The starting design is a 119-residue nanobody that sits against the probable E3 ubiquitin-protein ligase HECTD4 from humans. All structures and effects on binding described here come from computer prediction, so they are plausible estimates rather than measurements.

Target sequence: SGGDPTYAFNIRFTGEEVHGTSGSFRHFLWQVCKELQSSSLSLLLLCPSSAVNKNKGKYILTPSPITYGEEQLLHFLGQLLGIAIRADVPLPLDLLPSFWKTLVGEPLDPEQDLQEADILTYNYVKKFESINDETELEALCAEIASQHLATESPDSPNKPCCRFTYLTMTGEEVELCSRGRHILVAWENKDIYAAAIRSLRLRELQNVECVTAVRAGLGSIIPLQLLTMLSPLEMELRTCGLPYINLEFLKAHTMYQVGLMETDQHIEFFWGALEMFTQEELCKFIKFACNQERIPFTCPCKDGGPDTAHVPPYPMKIAPPDGTAGSPDSRYIRVETCMFMIKLPQYSSLEIMLEKLRCAIHYREDPLSG

Starting binder sequence: ELQLVESGGGLVQAGGSLTVSCAASGFTFKSNWMGWSRQAPGKERELVAAINTEGRTWYADTVKGRFTISRDNAKNTLYLQMNSLKPEDTAMYYCAKGNYDIFTGPDYWGQGTQVTVSG

Numbering runs sequentially along each chain, not by an antibody scheme. The interface centres on target Met229, surrounded by binder Trp33 in CDR1, Ala50, Asn52, Arg56 and Trp58 in CDR2, and Ile102 in CDR3. Nearby, binder Phe103 lies in a hydrophobic patch, and binder Asp101 forms a salt bridge with target Arg238.

The CDR2 swap Thr57Asn ranks about the same as the start. Threonine hydrogen-bonds through its backbone to target Thr228, whereas asparagine, in a shifted pose, only grazes Thr228 and Met229. That bond appears dispensable, or is offset by new contacts elsewhere. Thr57 stays.

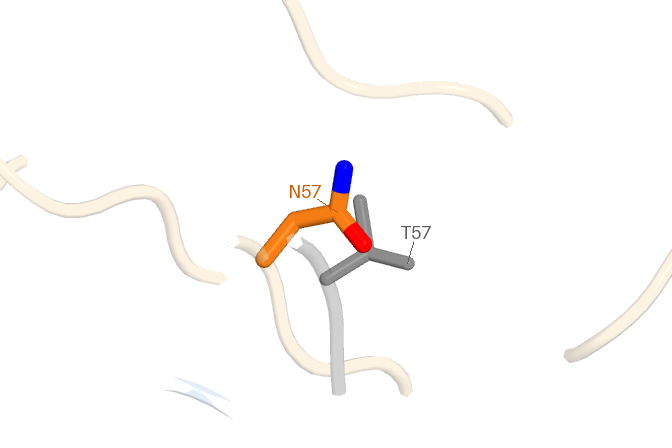
Thr57Asn, with the old side chain in gray and the new in orange; target residues, blue in close-ups, are too distant to be drawn here. Only one of the repeated predictions is pictured each time, with dashes for its possible hydrogen bonds; some don't hold up in repeat predictions, and the text doesn't count them.

Phe103Tyr, in CDR3, is predicted to weaken binding and is not kept. Phenylalanine contacts target Ile85, Ile222, Leu226, Leu230 and Arg238, while the tyrosine variant cannot be placed reliably. The added hydroxyl is probably costly to bury among mostly nonpolar side chains.

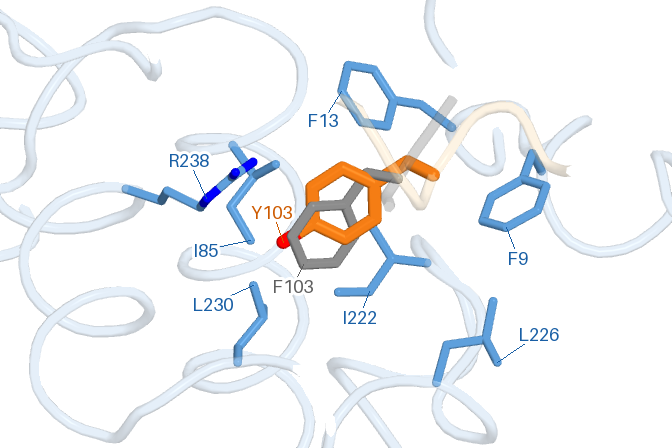
Phe103Tyr with target Phe9, Phe13, Ile85, Ile222, Leu226, Leu230 and Arg238.

Trp58Tyr, in CDR2, ranks better and becomes the best design so far. Both rings rest against target Gln225 and Met229, so the contacts do not explain the gain. The pose shifts, and the smaller ring may let the loop settle more comfortably.

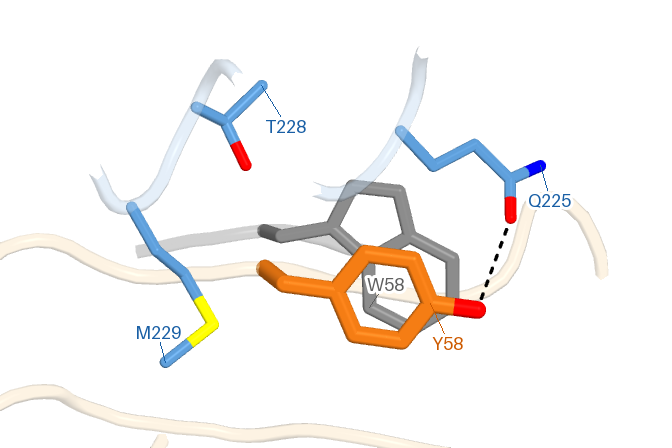
Trp58Tyr with target Gln225, Thr228 and Met229.

Together, Ser31Arg in CDR1 and Ile102Met in CDR3 rank worse than the best design so far. Position 31 exchanges its contact with target Lys302 for one with Cys301 and a salt bridge to Asp307. Met102 keeps target Met229 and Leu230 but loses Leu226. Binder Phe103 also parts from target Leu226 and Leu230, and binder Asp101 loses its salt bridge. These central losses may outweigh the new contacts, although neither swap can be blamed alone.

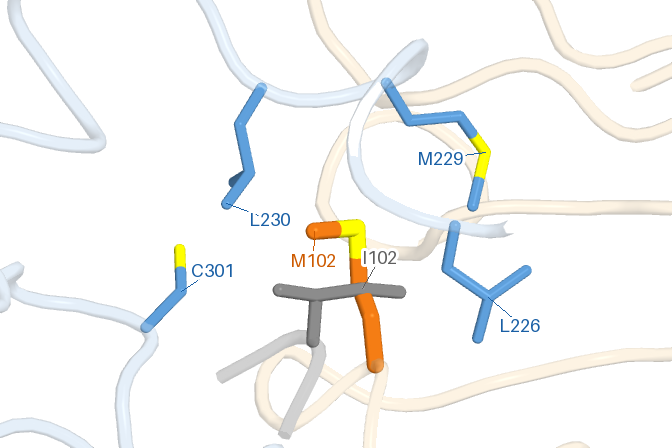
Ile102Met with target Leu226, Met229, Leu230 and Cys301.

Pairing Asn52Ala in CDR2 with Ile102Leu leaves predicted binding essentially unchanged, and neither is carried forward. Alanine replaces a hydrogen bond to the backbone of target Met229 with a nonpolar contact to that residue. Leucine retains target Met229 and Leu230 but not Leu226, while binder Asn32 gains a hydrogen bond to target Asp307. Gains and losses may cancel.

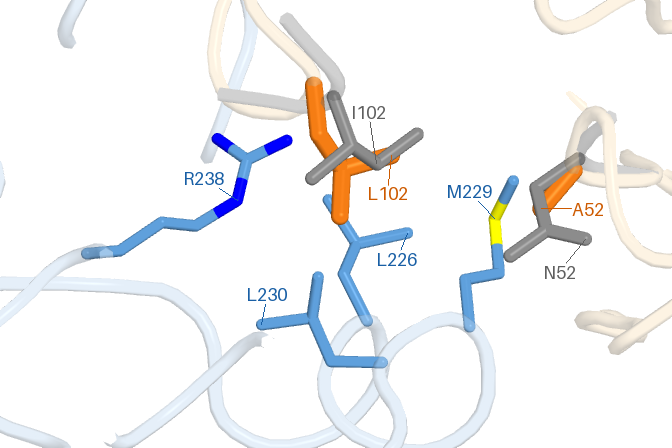
Asn52Ala and Ile102Leu with target Leu226, Met229, Leu230 and Arg238, the old binder overlaid on the new pose.

The CDR2 swaps Asn52Ser and Glu54Arg are predicted to strengthen binding, and both join Tyr58 in the best design so far. Serine gives up the hydrogen bond to target Met229 and only brushes it. Glu54 lies at the fringe of target Glu234 and Lys302, whereas Arg54 forms a salt bridge with Glu234. Replacing a like charge with an opposite one is a plausible cause, but neither swap is tested alone.

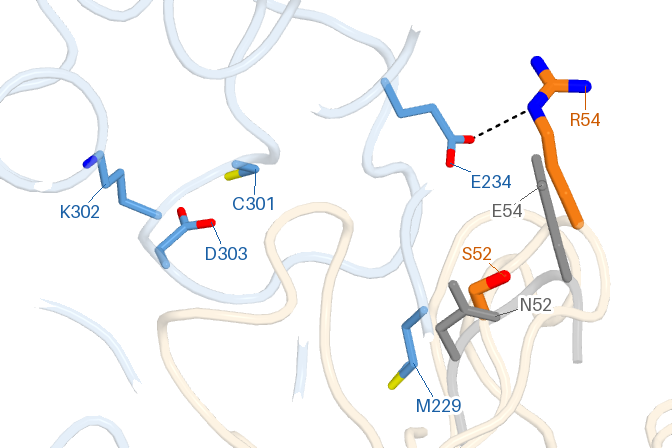
Asn52Ser and Glu54Arg with target Met229, Glu234, Cys301, Lys302 and Asp303.

With Arg56Asp, also in CDR2, the design ranks far worse. Arginine forms a salt bridge with target Glu106 and lies along Met229, Leu230 and Ser231; aspartate retains only Met229. The short acidic side chain seems to lack both the reach and the charge this site favors.

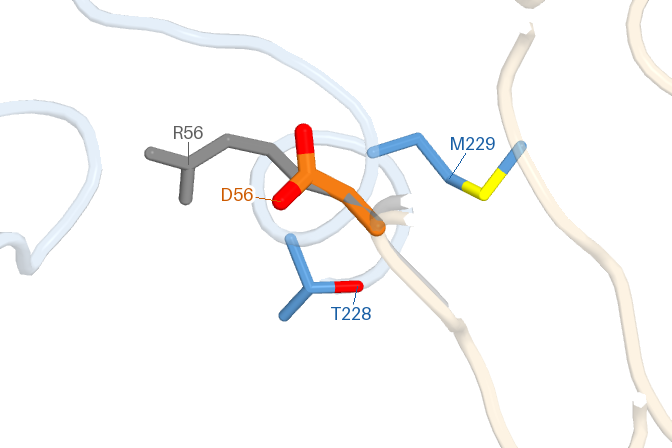
Arg56Asp with target Thr228 and Met229, the old binder overlaid on the new pose.

Ala50Ile, in CDR2, is predicted to weaken binding greatly. The alanine methyl group sits against target Met229, and with isoleucine no dependable binding arrangement emerges. There is probably too little room for a larger, branched side chain.

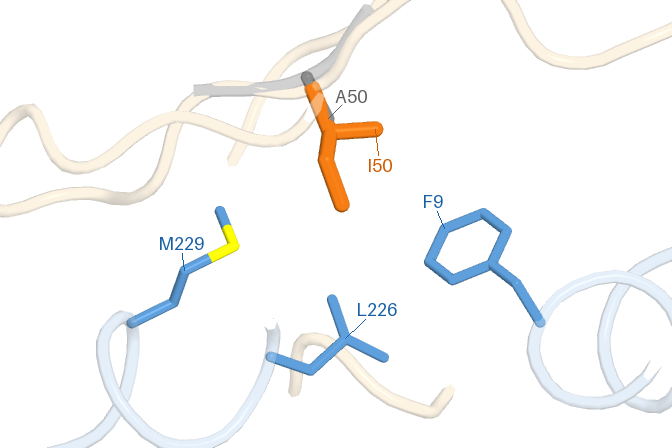
Ala50Ile with target Phe9, Leu226 and Met229, the old binder overlaid on the new pose.

The CDR3 variant Asn99Trp probably ranks worse and is set aside. Asparagine contacts target Pro300, and tryptophan extends this to Cys301 and Lys302. However, the pose moves and binder Arg54 loses its salt bridge to target Glu234, so the wider contact may come at a cost.

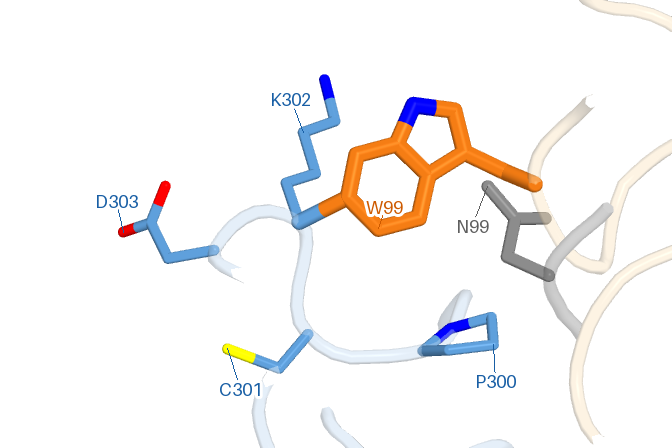
Asn99Trp with target Pro300, Cys301, Lys302 and Asp303.

At the same position, Asn99Thr ranks better and is carried forward. Threonine only skims target Pro300 and Cys301, but in the shifted pose binder Leu47 and Pro106 both meet target Phe9. The benefit may therefore be indirect, with a compact residue allowing better hydrophobic packing elsewhere.

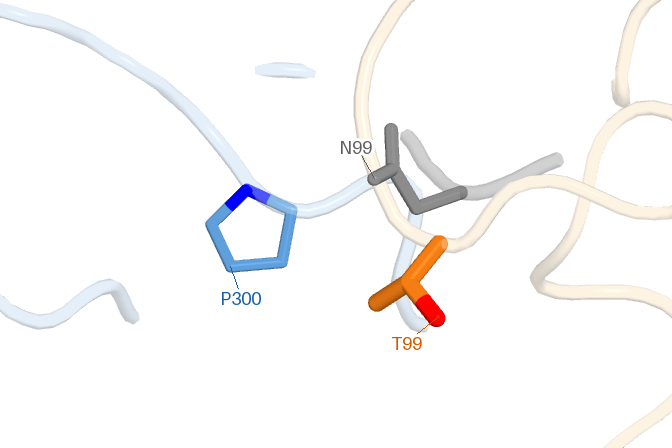
Asn99Thr with target Pro300, the old binder overlaid on the new pose.

Trp33Arg, in CDR1, is predicted to weaken binding sharply. In the best design so far, tryptophan lies against target Phe9; the arginine variant has no trustworthy placement. A flexible, charged side chain is presumably a poor substitute in this aromatic contact.

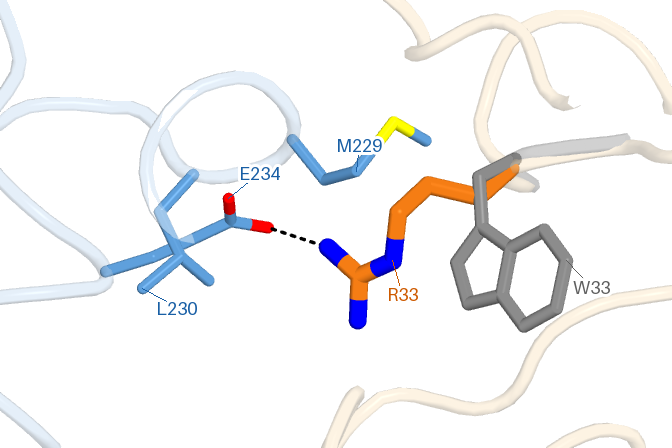
Trp33Arg with target Met229, Leu230 and Glu234, the old binder overlaid on the new pose.

Combining Trp33Gln with the CDR3 swap Asp101Phe ranks far worse. The pair removes both the ring that meets target Phe9 and the charge that pairs with target Arg238, and the resulting pose is too uncertain to interpret. Either loss could matter, though the result agrees with a preference for tryptophan at position 33.

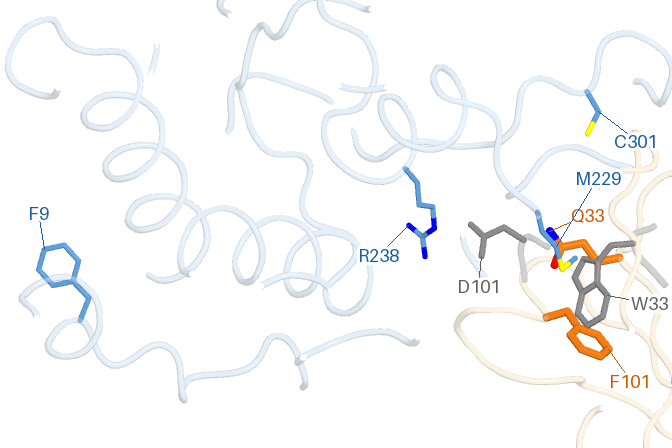
Trp33Gln and Asp101Phe with target Phe9, Met229, Arg238 and Cys301.

For Ile102Phe, the prediction is much weaker binding. Isoleucine contacts target Leu226 and Met229, whereas phenylalanine contacts Met229 and Leu230. Despite new hydrogen bonds elsewhere, binder Phe103 loses target Leu226, and binder Leu47 and Pro106 leave target Phe9. The tolerated leucine variant also lacks the contact between position 102 and Leu226, so the likelier problem is that the bulky ring dislodges other contacts.

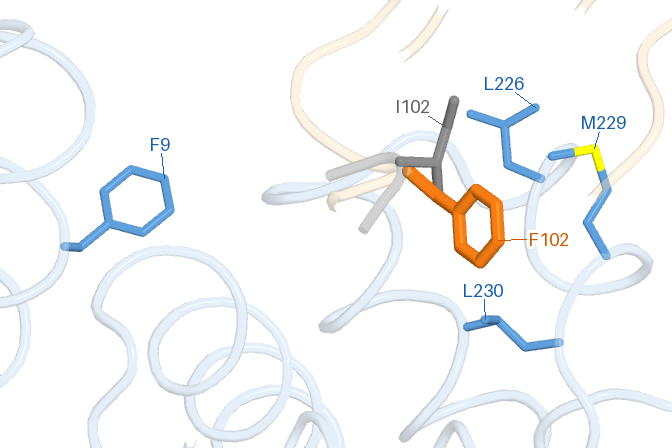
Ile102Phe with target Phe9, Leu226, Met229 and Leu230.

A variant with Ser31Glu in CDR1 and Gly105Met in CDR3 ranks worse. Serine makes glancing contact with target Cys301, Lys302 and Asp303, as glycine does with target Arg12, and neither replacement finds a stable partner. The shifted binder gains some contacts, but its Leu47 loses target Phe9, and its Tyr58 and Ile102 lose target Leu226. That lost packing may explain the result, which cannot be assigned to either swap.

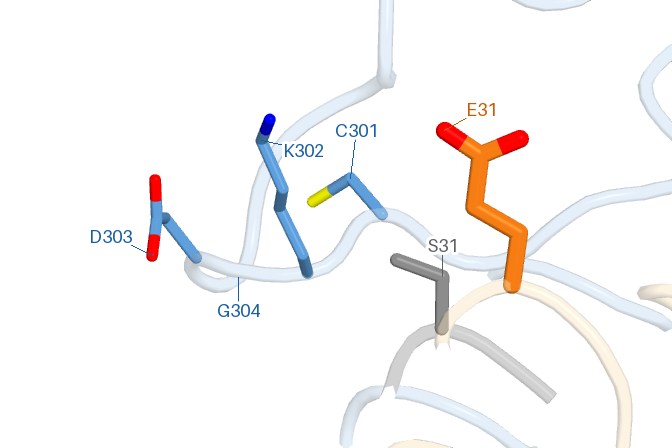
Ser31Glu with target Cys301, Lys302, Asp303 and Gly304.

The best design overall carries Asn52Ser, Glu54Arg, Trp58Tyr and Asn99Thr. It ranks far better than the start, and its interface is predicted with moderate confidence.

Final binder sequence: ELQLVESGGGLVQAGGSLTVSCAASGFTFKSNWMGWSRQAPGKERELVAAISTRGRTYYADTVKGRFTISRDNAKNTLYLQMNSLKPEDTAMYYCAKGTYDIFTGPDYWGQGTQVTVSG

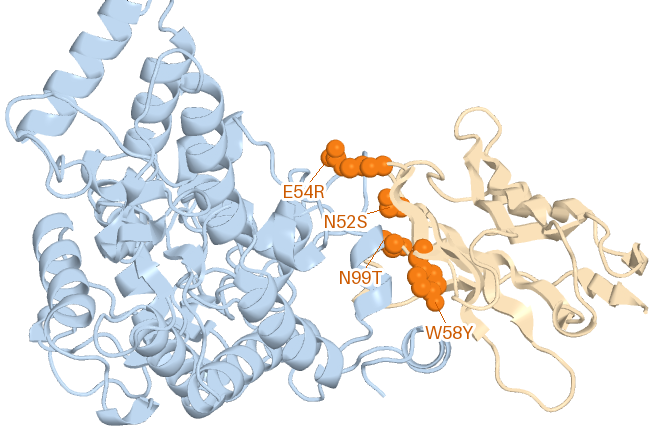
The final complex, with the target in pale blue, the binder in pale orange and the side chains that differ from the start as orange spheres.

The predictions favor a binder that closely covers the hydrophobic surface around target Leu226, Met229 and Leu230 while also reaching Phe9. On the binder, this means a small Ala50, an aliphatic residue such as isoleucine at 102, phenylalanine rather than tyrosine at 103, and tyrosine rather than tryptophan at 58. Binder Trp33, Pro106 and the framework residues Ser37 and Leu47 cover target Phe9, an arrangement that Thr99 appears to assist.

Around this core, the predictions favor complementary charges, with binder Arg56 facing target Glu106 and binder Asp101 facing target Arg238. Binder Arg54 with Ser52 is also favored, although its salt bridge is not among the final design's main contacts. The changes to avoid are added bulk at 50, an aromatic ring at 102, an acid at 56 and a charged or polar replacement for Trp33. Extra contacts with the target loop around Cys301 do not appear to make up for disturbing the core.